# Side-chain recognition between a minibinder and HypC

The target was the bacterial hydrogenase maturation factor HypC.

Target sequence: MCLGIPGQIVAITDVARQMAMADVSGVRREVNVACIVEGDIDALVGEWALIHVGFAMSRIDEAEAAATLEALRDLGEAQETLQAMREGQQALQSGSSTPVAGGAGA

Starting minibinder sequence: SFQMDMMRLMMLMDRMSDEKMERILEEILGRMSDEQLEEFAENVKGVEKIEEILMFALEIVGKSDPKLFEEAKRIVEKYAN

Structure prediction before any mutation:
């Protein structure tokens, strides 16, 4: 199943602690790459990985990254469509309590 | 492999309360050497999420202390019930 969000390794930031900077949908984040290093940590620069809780958990190729990002974008568009439908239904039902935010996408 | 072990542990921890993860962390930290604790403290500066903190502890023992890593895996599994 999806264990994280795709990000591209753009630089190694701390060799001793196996930390790298990843680009996650345009946002740069430092992540731990210890789980995906095999030999030369610098070989990870340019590679794609699935990132969860600040750790790169598996390597993916560019096609897998693109497909995953497209699937996440499509899910976001579906959620926007459902949001619009819910707003129309709220005009009919006024006063519905809304669950606490969270659980969008999963 | 180390990667597969870490993925499995993460999946178990994703279903745990923060309280259980804190107990696991306490047990692991209590078995770490001073050198491991120093590395742990440096790695978790500014980290707020308990699952991420616990992942750093597991990574430190997993890369340098196979005996403790096997114990740590058993501790995580114990709390996953």
């Amino acid at each position: 199943m999806c264990l994280g969000i795709p990000g591209q390794i753009v630089a190694i930031t701390d060799v001793a602690r196996q930390m790298a900077m990843a680009d996650v949908s345009g946002v740069r984040r430092e992540v731990n790459v210890a789980c995906i290093v095999e030999g030369d940590i610098d070989a990870l620069v340019g590679e794609w990985a699935l990132i969860h809780v600040g750790f790169a958990m598996s390597r993916i190729d560019e096609a897998e990254a693109a497909a995953t990002l497209e699937a996440l974008r499509d899910l976001g568009e579906a959620q926007e469509t459902l949001q619009a439908m819910r707003e129309g239904q709220q005009a009919l039902q006024s006063g519905s309590s809304t669950p606490v935010a969270g659980g969008a996408g999963a | 492999s180390f990667q597969m072990d870490m993925m499995r542990l993460m999946m178990l921890m994703d279903r745990m309360s923060d309280e259980k993860m804190e107990r696991i962390l306490e047990e692991i930290l209590g078995r770490m050497s001073d050198e491991q604790l120093e590395e742990f403290a440096e790695n978790v500066k500014g980290v707020e999420k308990i699952e991420e903190i616990l992942m750093f502890a597991l990574e430190i023992v997993g890369k340098s202390d196979p005996k403790l890593f096997e114990e740590a895996k058993r501790i995580v599994e114990k709390y996953a019930n």

All structures and binding outcomes described here were predicted by computer, and none was measured.

## Helix 4 and the target's Phe55

The first design changed the binder's methionine 55 to tryptophan, which greatly decreased its predicted affinity. Met55, in helix 4, had rested against the target's Phe55 and Met57, whereas the tryptophan variant could not be placed reliably on the target. A rigid double ring may have been too bulky for a space that suited a slender, flexible chain. The starting design remained the running best.

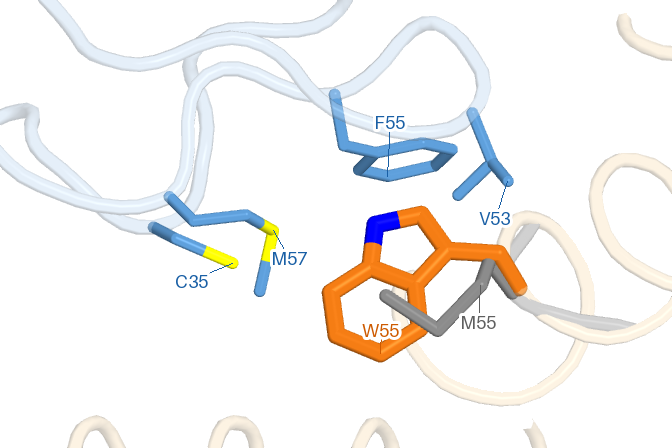
Methionine 55 (gray) to tryptophan (orange), overlaid on the earlier design's pose, with the target's Cys35, Val53, Phe55 and Met57 in blue. The close-ups each come from a single predicted structure, whose polar contacts are dashed; some don't hold up in repeat predictions, and the text doesn't count them.

Engineered into the running best, glutamate 59 to valine tightened modelled binding markedly. Both side chains met the target's Ala34 and Phe55 from helix 4, but valine probably covered this nonpolar patch without the cost of stripping water from a charge. Elsewhere, the binder's Asn43 gained a hydrogen bond to the target's Arg17. This design became the running best.

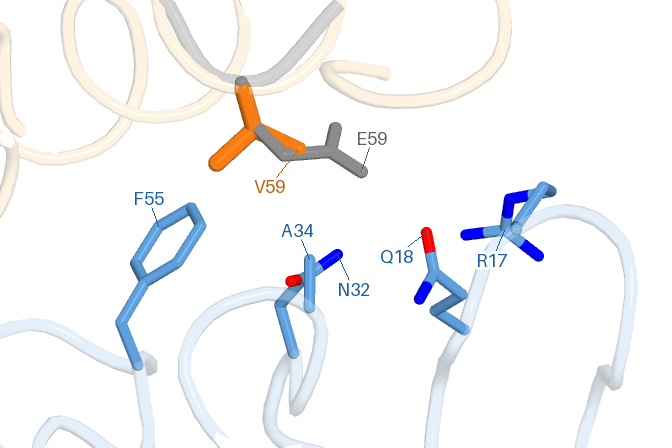
Glutamate 59 to valine, with the target's Arg17, Asn32, Ala34 and Phe55.

## Hydrophobic contacts and their surroundings

The predicted outcome for methionine 7 to phenylalanine, set against the running best, was a loss. Met7, in helix 1, had lain against the target's Met57, which the new ring only grazed. Phenylalanine is also hydrophobic, but its flat ring presumably followed this surface less well. Met7 was kept.

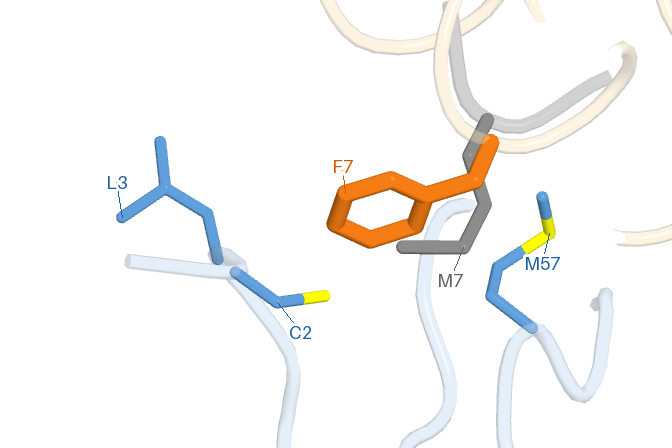
Methionine 7 to phenylalanine, with the target's Cys2, Leu3 and Met57.

With glutamine 36 changed to methionine, the binder was predicted to perform much like the running best. Neither side chain made lasting contact with the target from this helix 3 position, so the added hydrophobic surface apparently found no partner. The mutation was not carried forward.

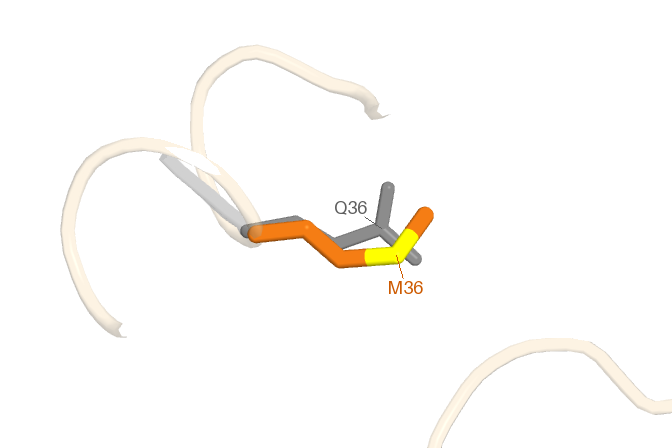
Glutamine 36 to methionine, with no target residue near enough to be drawn.

Within helix 4, changing phenylalanine 56 to glutamate decreased the computed affinity. The ring had touched the target's Asn32 and Phe55, while glutamate reached only Phe55. New contacts from the binder's Met7 and Met10 to the target's Leu3 and Val53, respectively, seemingly could not offset trading a broad aromatic face for a charge. Phe56 stayed.

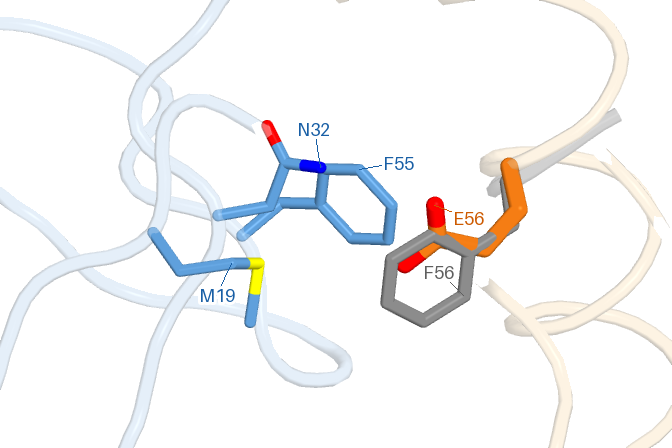
Phenylalanine 56 to glutamate, with the target's Met19, Asn32 and Phe55.

Introduced into a loop of the running best, lysine 49 to aspartate strengthened predicted binding. Lys49 had touched the target's Val53 in the starting design but no longer held a steady contact, and aspartate merely brushed that residue. These contacts did not explain the gain, though the reversed charge or a change in loop shape may have contributed. Asp49 joined Val59 in the running best.

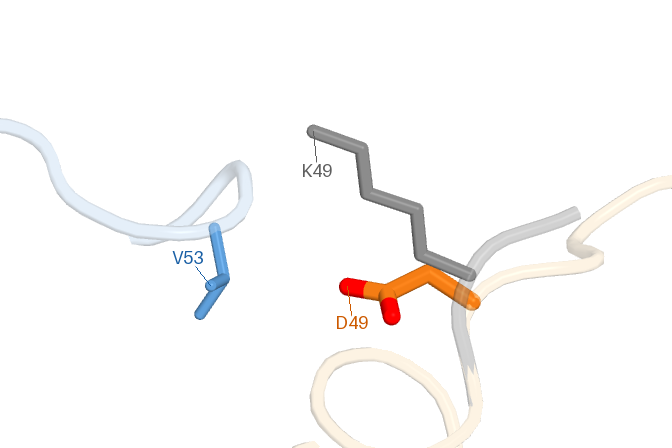
Lysine 49 to aspartate, with the target's Val53.

For glutamate 42 to arginine, in helix 3, the computed comparison with the running best was a wash. The starting design's salt bridge between Glu42 and the target's Arg17 had already lapsed, and the new arginine made only glancing contact with Arg17. The charge reversal probably had little to disrupt, and it was not adopted.

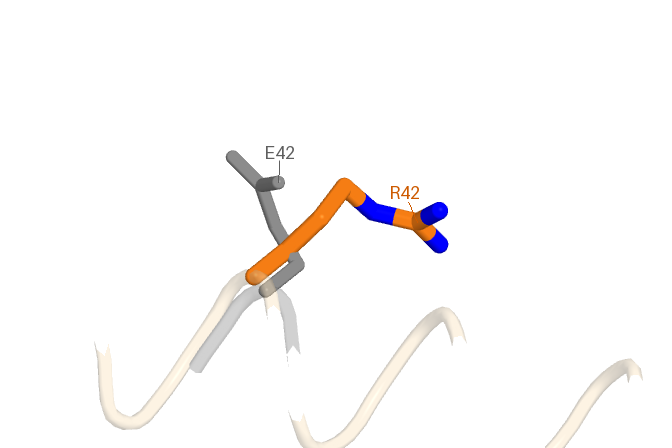
Glutamate 42 to arginine, with no target residue within drawing range.

A design changing methionine 6 to arginine fell far short of the running best in predicted binding. Met6, in helix 1, had leaned on the target's Cys35, and no dependable bound arrangement emerged for the variant. A plausible cause was the placement of a strongly hydrated, charged group at a nonpolar contact. Met6 was retained.

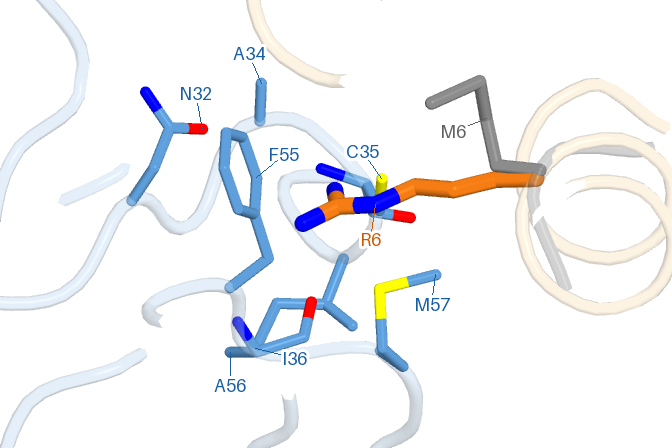
Methionine 6 to arginine, overlaid on the earlier design's pose, with target residues including Ala34, Cys35, Phe55 and Met57.

## Polar side chains at the interface

The change of glutamate 51 to glutamine, in helix 4, increased the binder's predicted affinity. Both residues sat against the target's Val53, suggesting that a neutral amide suited this nonpolar neighbor better than a charged group of similar size. Contacts also formed from the binder's Met10, Asn43 and Phe56 to the target's Val53, Arg17 and Met19, respectively. Gln51 was carried forward in the new running best.

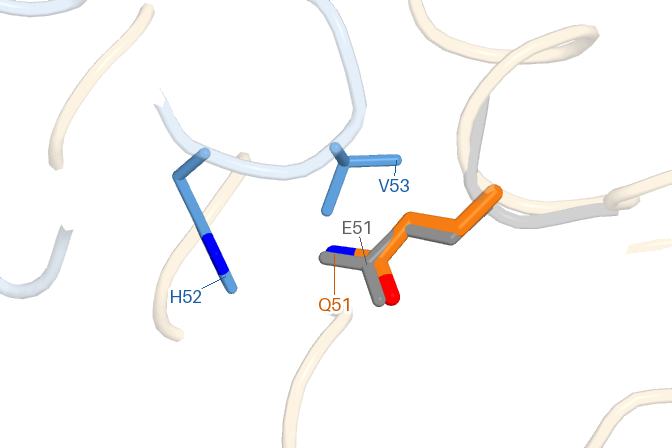
Glutamate 51 to glutamine, with the target's His52 and Val53.

Built into that design, glutamine 3 to threonine loosened modelled binding. From helix 1, Gln3 had touched the target's Cys35 and formed a hydrogen bond to the backbone of its Met57. Threonine kept the Cys35 contact but bonded to the backbone of Cys35 instead. The shorter side chain apparently could not reach Met57, and the nearer bond seemed an inadequate substitute, so Gln3 remained.

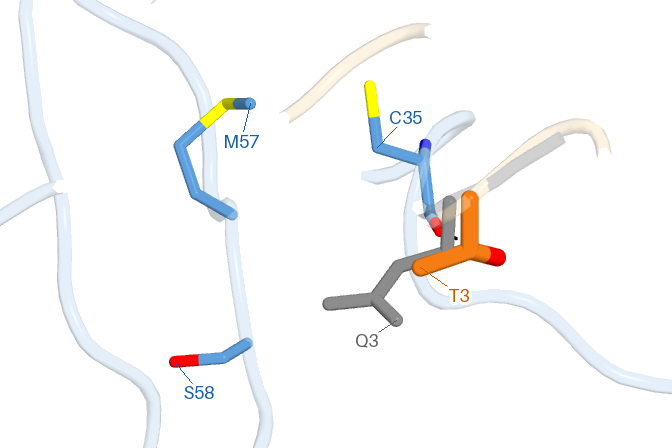
Glutamine 3 to threonine, with the target's Cys35, Met57 and Ser58.

Relative to the running best, the predicted result of aspartate 14 to alanine was a heavy loss. Asp14, in helix 1, had nestled against the target's His52 and hydrogen-bonded to it. Alanine touched the target's Met1 instead, and the binder's Phe56 parted from the target's Met19. A methyl group cannot replace that hydrogen bond, whose loss was the likeliest cause. Asp14 was kept.

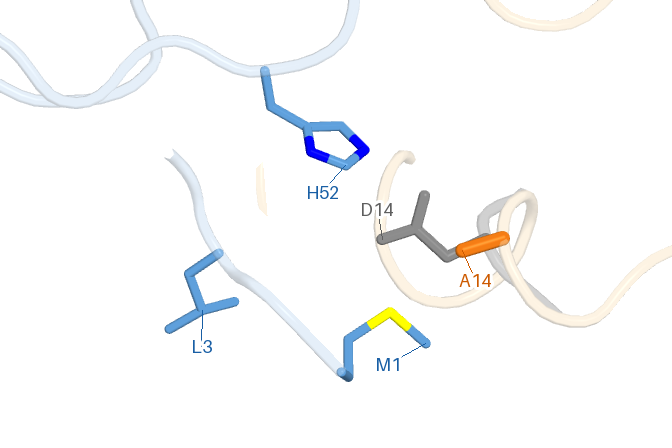
Aspartate 14 to alanine, with the target's Met1, Leu3 and His52.

With glutamine 51 mutated to tyrosine, the binder was computed to underperform the running best by a wide margin. Tyrosine still met the target's Val53, but the binder's Phe56 lost contact with the target's Asn32. The large ring may have disturbed the seating of helix 4, and the mutation was dropped.

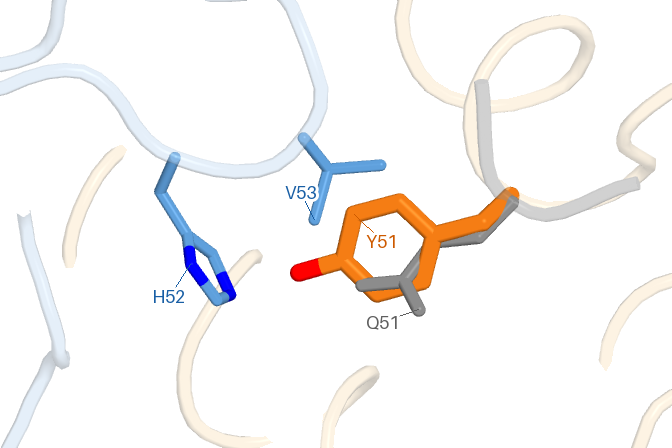
Glutamine 51 to tyrosine, with the target's His52 and Val53.

## Packing around the target's Ala34, Val53 and Arg17

Near the start of helix 1, changing phenylalanine 2 to leucine sharply lowered the expected affinity. Phe2 had pressed against the target's Cys35, whereas leucine only skimmed the neighboring Ala34, and the binder's Val59 lost its own contact with Ala34. The ring's reach and shape seemed to matter beyond its hydrophobicity. Phe2 stayed.

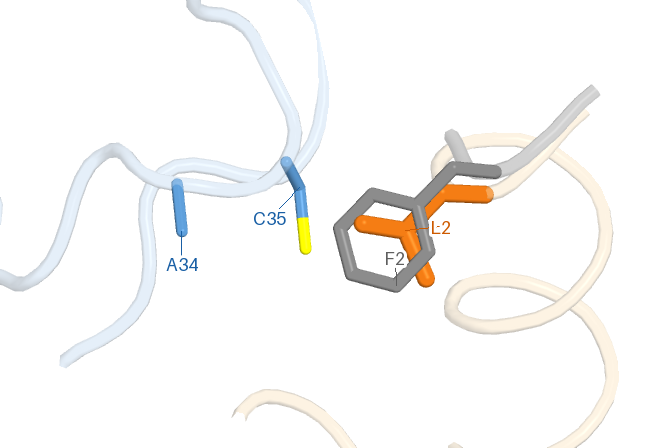
Phenylalanine 2 to leucine, with the target's Ala34 and Cys35.

Placed in the running best, glutamate 52 to isoleucine greatly weakened predicted binding. Glu52, in helix 4, had spanned the target's Val53 and Phe55. Isoleucine retained only Val53, although the binder's Met10 now reached Phe55. Glutamate may have laid its flexible stem across both residues while keeping its charge in water, which a branched hydrocarbon could not imitate. Glu52 was retained.

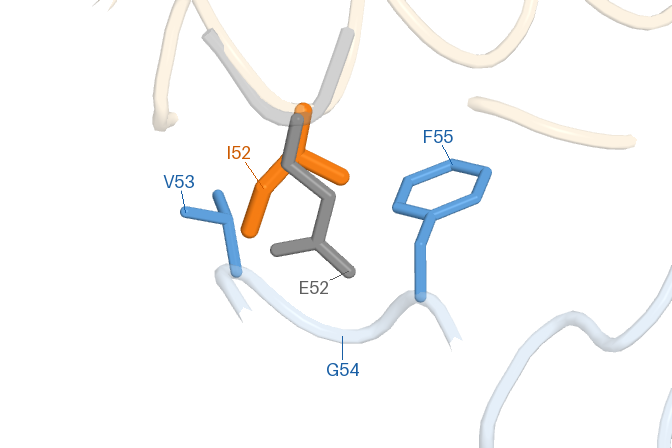
Glutamate 52 to isoleucine, with the target's Val53, Gly54 and Phe55.

The modelled outcome for glutamine 51 to methionine was a loss against the running best. Methionine preserved the contact with the target's Val53, but the binder's Met10 separated from Val53, as did its Phe56 from the target's Met19. Alongside glutamate and tyrosine, this suggested that the position favored a side chain at once slim, polar and uncharged. Gln51 remained.

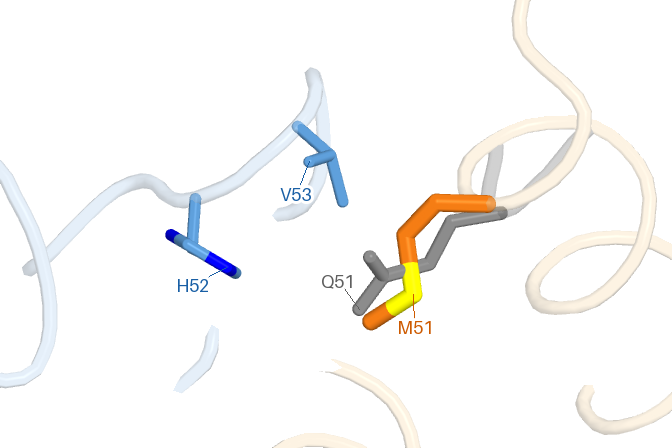
Glutamine 51 to methionine, with the target's His52 and Val53.

A design changing valine 59 to leucine trailed the running best in computed binding. Leucine kept valine's contact with the target's Ala34 but lost that with its Phe55. Packing also lapsed between the binder's Phe2, Asn43 and Phe56 and the target's Cys35, Arg17 and Met19, respectively. The longer side chain may have nudged the surfaces apart, and Val59 was kept.

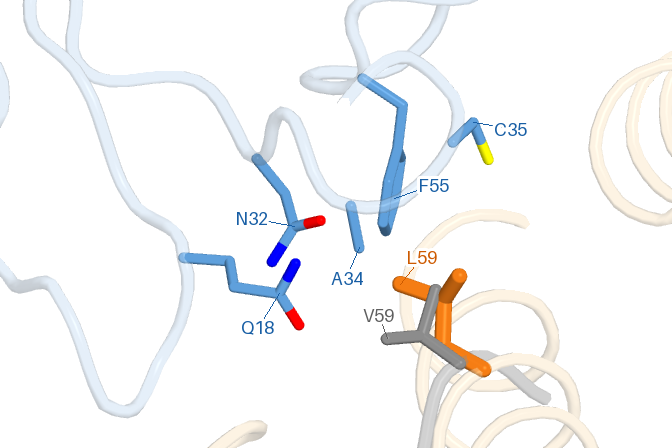
Valine 59 to leucine, with the target's Asn32, Ala34, Cys35 and Phe55.

In helix 3, changing asparagine 43 to valine reduced the binder's predicted affinity. Both side chains lay against the target's Arg17, so the contacts alone did not account for the difference. A polar amide may be a better neighbor for arginine's charged tip. The mutation was set aside.

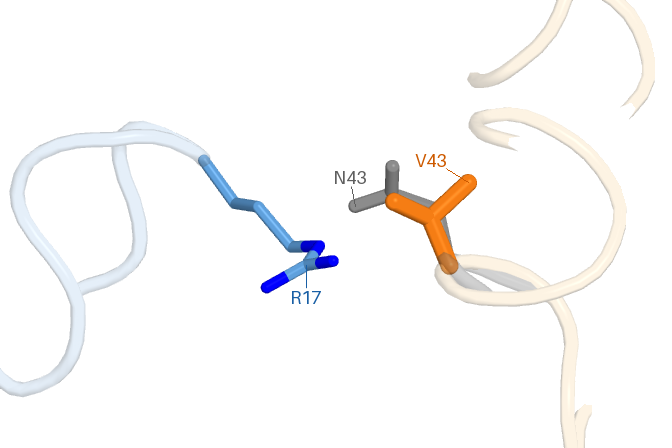
Asparagine 43 to valine, with the target's Arg17.

## The interface as a whole

The best design overall combined glutamate 59 to valine, lysine 49 to aspartate and glutamate 51 to glutamine. It was predicted to bind far better than the starting design, and its interface was modelled with confidence.

Final sequence: SFQMDMMRLMMLMDRMSDEKMERILEEILGRMSDEQLEEFAENVKGVEDIQEILMFALVIVGKSDPKLFEEAKRIVEKYAN

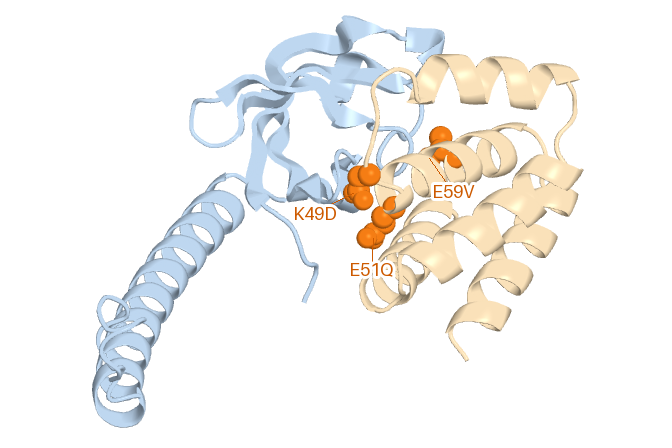
The final complex, with the target in pale blue, the binder in pale orange and the side chains that differ from the start as orange spheres.

The predictions favored a binder whose helices 1 and 4 covered the target's Ala34, Cys35, Val53, Phe55 and Met57 with closely fitted side chains. On the binder, that meant aromatic rings at positions 2 and 56, flexible methionines at 6, 7 and 55, and a compact valine at 59. Met10 also lay in the interface but was never varied.

The favored polar residues were the binder's Gln3 for the backbone of the target's Met57, Asp14 for its His52, Asn43 beside its Arg17, and neutral Gln51 and flexible Glu52 beside its Val53. Aspartate was preferred to lysine at loop position 49, while the mutations at 36 and 42 made little difference. The predictions argued against putting charge into the hydrophobic contacts, adding bulk at binder positions 51, 55 or 59, shortening the hydrogen-bonding side chains, and replacing well-placed polar residues with hydrophobic ones.